# Nanobody substitutions against a Trichomonas vaginalis MD-2-related protein

The nanobody covered a face of β-strands and an adjoining loop on the MD-2-related lipid-recognition domain-containing protein of Trichomonas vaginalis, a surface mixing charged, polar and hydrophobic side chains. All structures and binding changes described here were computed, and none was measured experimentally.

Target sequence: MFSFLLFLTAAEGGEQFVKTQYKQCPGQTKQYFQIKKFEIYHPLDTRGMNLVIQLIAELNHKVQEPYLEVQLINSRIPFQRLLDPLCRPGILICPASFSQVVYGVQIPVPPTLPVGNYNIRLIFRERNDRLACYEAPINVKDLDIEKLHREEYDKWERQELEALHDESEDVE

Starting nanobody: EVQLVESGGGQVETGGSLRLSCQASGSTSGININAWFRQRPGKEREFVATIVKTDNYTTYGSSVKGRFTISRDNAKSTVYLQMNSLKPEDTAVYYCYALAGSVQSWGQGTQVTVSS

Computed backbone of the complex, before any changes:
Amino acid sequence: MFSFLLFLTAAEGGEQFVKTQYKQCPGQTKQYFQIKKFEIYHPLDTRGMNLVIQLIAELNHKVQEPYLEVQLINSRIPFQRLLDPLCRPGILICPASFSQVVYGVQIPVPPTLPVGNYNIRLIFRERNDRLACYEAPINVKDLDIEKLHREEYDKWERQELEALHDESEDVE
Amino acid sequence: EVQLVESGGGQVETGGSLRLSCQASGSTSGININAWFRQRPGKEREFVATIVKTDNYTTYGSSVKGRFTISRDNAKSTVYLQMNSLKPEDTAVYYCYALAGSVQSWGQGTQVTVSS
């Protein structure tokens, strides 16, 4: 825990969201929520850290009390699962129809999660109905978070040094 | 934490224009999504517009699309809402919103009043 906090402090200066490829889940018929923006924070998606997900979706049907199920899943089983009500200020005022949804959540990545390919699955639900379902790939690797932090720090440092050079060029 | 302060509210005639500003301070580098919400008299707070920092993607509530434009100035940490062709139905308290990771921040709100 303590060492992760030190790395997070160094990485926070390089935080960013990356547009992710996503698709509708196989077999999904209803599309009451249509995702317009789906971003995952990748430098922090290593084991033992929180994966940050942000999305914007359009609601195009009347709903009463929808919630979102977020899964970290391979082809067979979920390794992490979160249920989150959507009827909250800044997300959705319920009952609702024809609205925009702005949503952010953290989902923990288990420290023992095997290296490999996974999906983040987003299932919009109301009672027993699946109102929409989307999934996006994520790759869990061993070697990369310290390297990414180093590379982002080196980029930041180079940019600061270049800014200082630009200021000195005006002396002549 | 992020602090948000709205400005630019006031009274304007139907058909007029007004520009709202939202100044962000504190830990602003983590903000990726900014938005405006509003609360009309006797109604619940509703979505107005949003802008995404990574690619400037924007979207609007159906009642304001084509009339309102959200924008941001990253150097000033400021988000704007340009409101054109204002109607009495646009009378509301307008709230600035920021989403950093999973954490929401709200401004205190600014009153917009559109007279007929």

Numbering runs sequentially along each chain, without an antibody scheme. Residues belong to the nanobody unless marked as the target's. Each design was built on and compared with the baseline, the best design up to that point.

1. G101→D altered a CDR3 glycine whose backbone hydrogen-bonded to target Q54. It was predicted to be severely damaging and was dropped. No reliable complex emerged, possibly because a carboxylate is costly to bury near target F17 and V52.

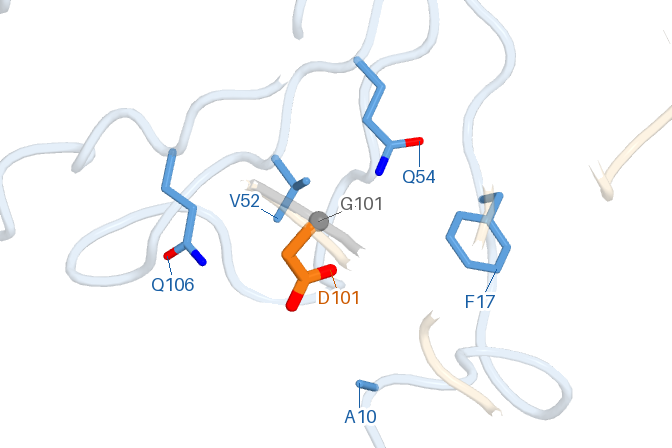
G101→D near target F17, V52 and Q54, with the old side chain gray, the new one orange and target residues blue. Here and below, any dashes link polar atoms that lie close in one sampled model; only those that persist from model to model count as bonds in the text.

2. N32→F + V52→K + T59→W + L99→Y changed all three CDRs. N32 had touched target F17 and hydrogen-bonded to target E39 and Q54, while V52, T59 and L99 had met target K37, Q100 and Q54, respectively. The set was predicted to be very harmful and was discarded. The nanobody could not be placed confidently, and lost hydrogen bonds, crowding or charge repulsion could each have contributed.

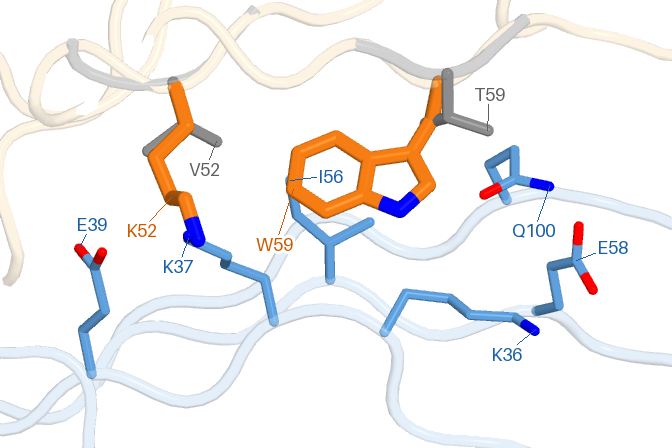
T59→W and V52→K laid onto the baseline pose, near target K37, I56 and Q100.

3. T59→V + S102→T replaced a CDR2 hydrogen-bond partner of target Q100 and a CDR3 serine lying against target G104 and V105. Predicted to be helpful, the pair became the baseline. The nanobody shifted: T102 also reached target Q106, V59 only grazed target K36 and I56, and L99 met target Y103. Y97 gained a hydrogen bond to the backbone of target V102, and Q104 switched its bond from target P89 to G90. A closer CDR3 fit may have outweighed the contacts lost elsewhere.

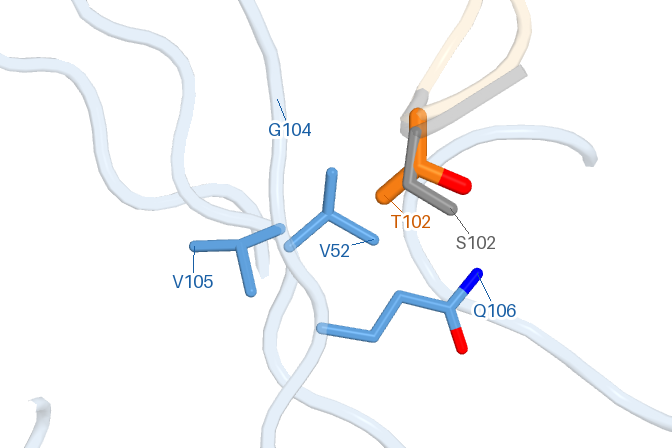
S102→T beside target G104, V105 and Q106.

4. Y57→L + Y97→A removed two rings, the first resting on target K36 and K37, the second packing against and hydrogen-bonding to target V102. This was predicted to be highly damaging, so the baseline stood. No dependable pose remained, suggesting that at least one tyrosine supplied important packing.

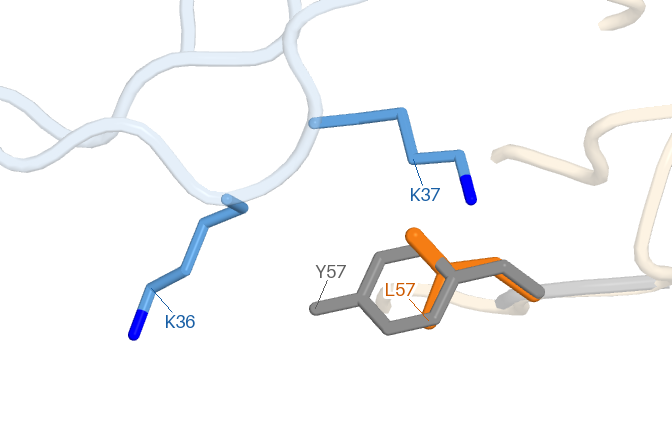
Y57→L laid onto the baseline pose, beside target K36 and K37.

5. Y57→F took only the hydroxyl from the ring against target K36 and K37. The substitution was predicted to be advantageous and was kept. F57 touched the same lysines, whose long aliphatic stems suit an aromatic face, so the contacts did not explain the gain.

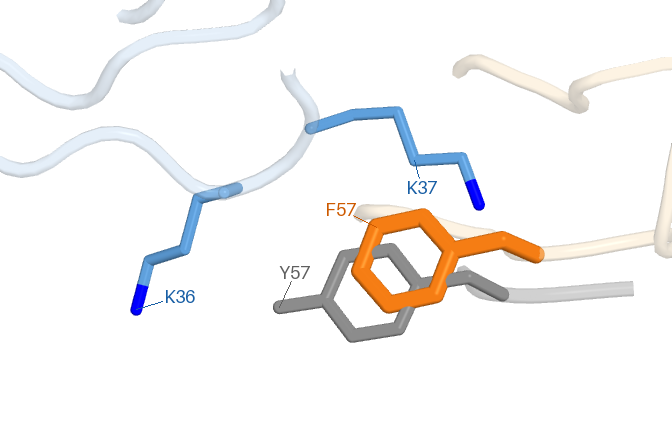
Y57→F beside target K36 and K37.

6. N56→D + G101→F changed a CDR2 residue with no lasting contact and the glycine bonded to target Q54. The pair was predicted to be tolerated, with no clear gain, and was not adopted. F101 kept the backbone bond and nestled against target F17, Y41 and V52, while D55 gained a salt bridge to target K19. Position 101 apparently had room for a large nonpolar group.

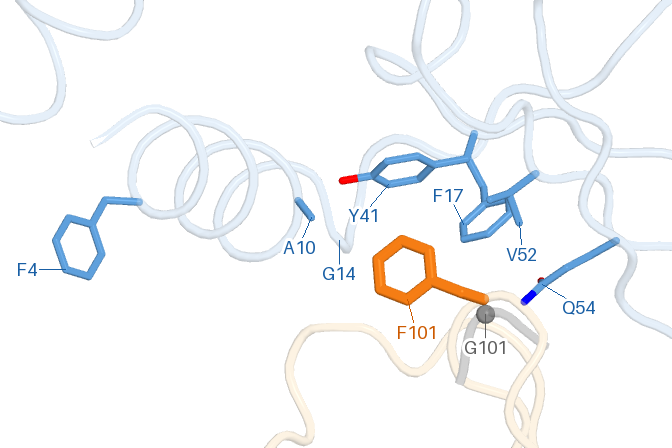
G101→F among target F17, Y41, V52 and Q54.

7. S29→R + I33→T + A100→V + G101→F altered CDR1 and CDR3. I33 had packed against target Q54, I56 and V102, and G101 had bonded to target Q54. S29 and A100 had just brushed target E12 and Q54, respectively. The design was predicted to be harmful and was set aside. R29 and V100 stayed marginal and F101 made its earlier contacts, but T33 traded its packing for a hydrogen bond to target Q54. That trade was a plausible cause, though it was not isolated.

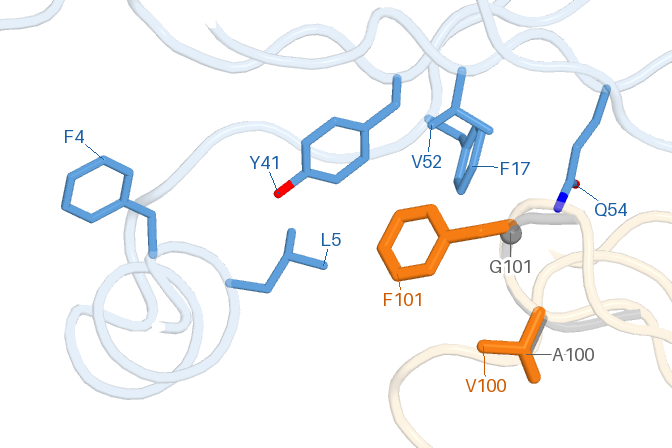
G101→F and A100→V near target F17, Y41, V52 and Q54.

8. N32→Q lengthened the CDR1 amide that hydrogen-bonded to target E39 and Q54. One extra methylene was predicted to be severely harmful, and asparagine stayed. With no trustworthy complex to inspect, the likeliest inference was that those bonds required the shorter reach.

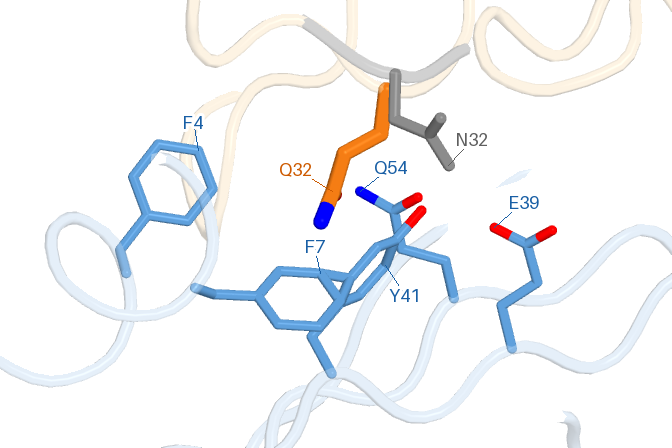
N32→Q laid onto the baseline pose, near target E39, Y41 and Q54.

9. G30→R + T102→P replaced a CDR1 glycine lacking a steady partner and the threonine along target G104, V105 and Q106. Predicted to be damaging, the pair was dropped. R30 formed a salt bridge with target E15, but P102 lost target G104, and Y97 and Q104 lost their bonds to the target backbone. Rigid proline may have distorted CDR3.

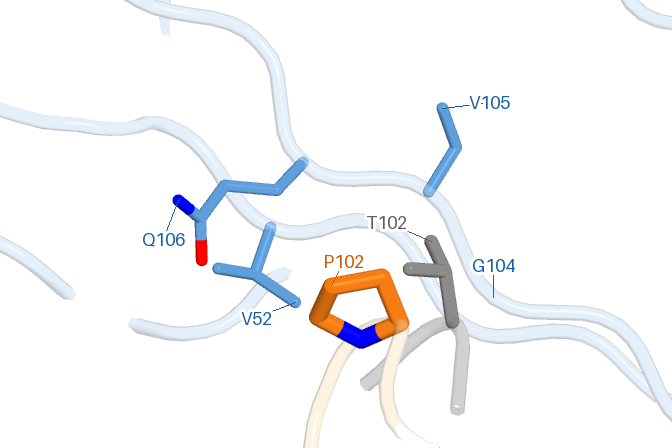
T102→P beside target G104, V105 and Q106.

10. N32→K + I33→T + F57→W + A100→V changed the CDR1 contacts with target E39, Q54, I56 and V102, the ring on target K36 and K37, and a glancing contact with target Q54. The combination was predicted to be very damaging and was not kept. It gave no credible pose. Earlier designs cast suspicion on positions 32 and 33, leaving the tryptophan's effect unknown.

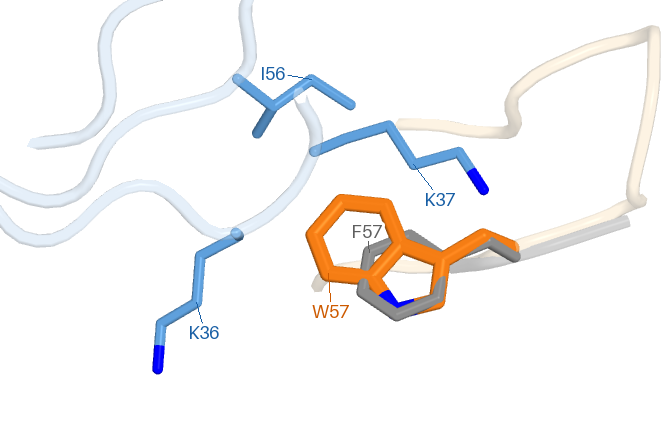
F57→W laid onto the baseline pose, near target K36, K37 and I56.

11. G30→R + T50→A + G101→F + T102→A replaced the unengaged CDR1 glycine, a threonine against target I56, the glycine bonded to target Q54 and the threonine along target G104 to Q106. Together they were predicted to be advantageous and became the baseline. In a shifted pose, R30 paired with target E15, and F101 lay against target F17, Y41 and V52. A50 hardly reached target I56, A102 retained target V105, and Q104 bonded to target P89 again. Since R30 and F101 had each appeared without a net gain, the smaller alanines may have let them settle better, or the two may have been needed together.

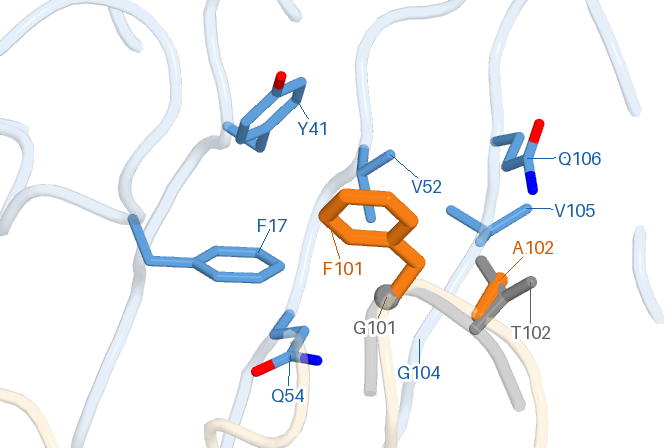
G101→F and T102→A near target F17, Y41, V52 and V105.

12. V52→R changed the CDR2 valine resting on target K37. It was predicted to be strongly harmful, and valine was retained. No reliable pose was found, probably because a long cation would crowd and repel that lysine.

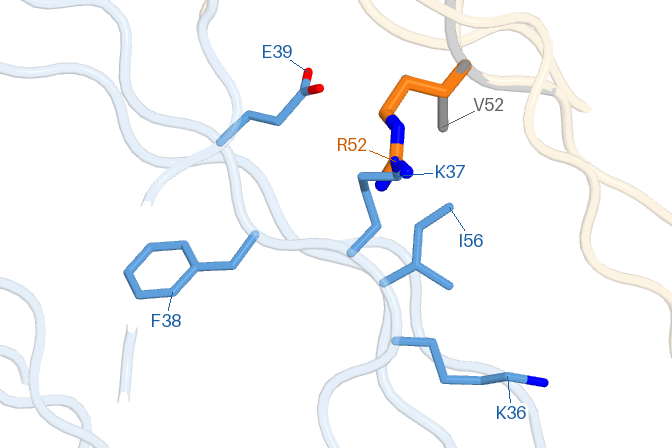
V52→R laid onto the baseline pose, near target K36, K37 and E39.

13. N32→H + V52→K + F101→I + Q104→L replaced, in order, partners of target E39 and Q54, target K37, the target F17/Y41/V52 patch, and target P89 and G90. The design was predicted to be severely damaging and was discarded. Its placement was uncertain, although the result fitted the sensitivity of positions 32 and 52 to single substitutions.

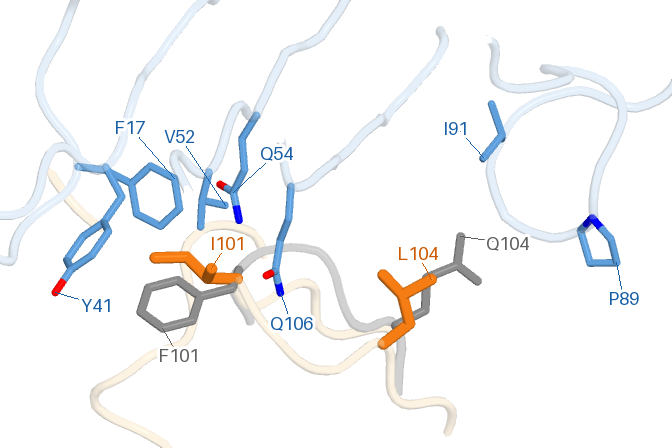
F101→I and Q104→L laid onto the baseline pose, near target F17, Y41 and P89.

14. N32→T + T54→V + F101→V + Q104→L changed two hydrogen-bond partners of target E39, the ring on target F17, Y41 and V52, and the glutamine bonded to target P89. These were predicted to be very harmful, leaving the baseline unchanged. T32 still bonded to target Q54, but the bonds to target E39 and P89 vanished, and V101 reached only target V52. The polar and packing losses probably added up.

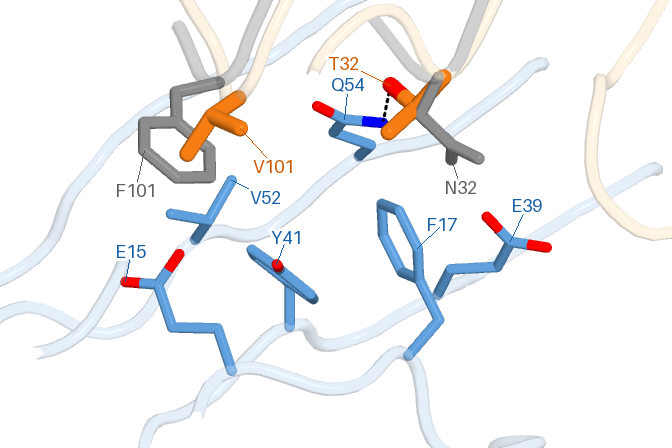
F101→V and N32→T near target F17, E39, Y41 and Q54.

15. K53→R exchanged a CDR2 residue that had no persistent target contact. Predicted to be harmless but no better, it was not adopted. Arginine kept the charge and likewise found no partner, which probably explained the unchanged outcome.

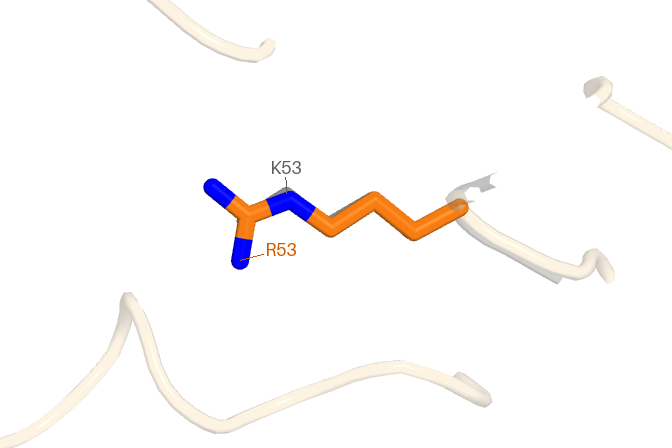
K53→R, with no target residue near enough to be drawn.

Design 11 was the best overall and was predicted to bind far better than the starting nanobody. It carried G30→R + T50→A + Y57→F + T59→V + G101→F + S102→A.

Final nanobody: EVQLVESGGGQVETGGSLRLSCQASGSTSRININAWFRQRPGKEREFVAAIVKTDNFTVYGSSVKGRFTISRDNAKSTVYLQMNSLKPEDTAVYYCYALAFAVQSWGQGTQVTVSS

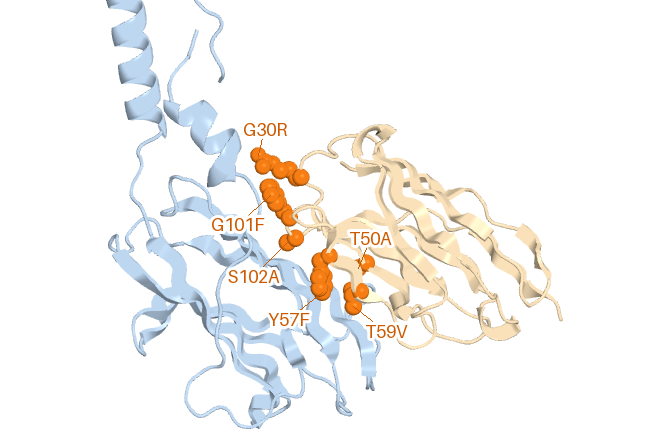
The final complex, with the target pale blue, the nanobody pale orange and side chains differing from the start as orange spheres.

The predictions favored a precise polar center surrounded by nonpolar packing. At the center, N32 bonded to target E39 and Q54, with T54 also bonding to target E39. Around it lay hydrophobic I33 on target I56 and V102, aromatic Y97 on target V102, and small, uncharged V52 with F57 on the target's lysines, while Q104 held the target loop at P89. Phenylalanine at 101 on the target's F17/Y41/V52 patch and arginine at 30 opposite target E15 were favored only in combination, alongside alanines at 50 and 102. The predictions most clearly disfavored aspartate at 101, arginine at 52 and even a conservative replacement of N32. Evidence against threonine at 33, proline at 102 and removal of the rings at 57 and 97 came only from combined substitutions.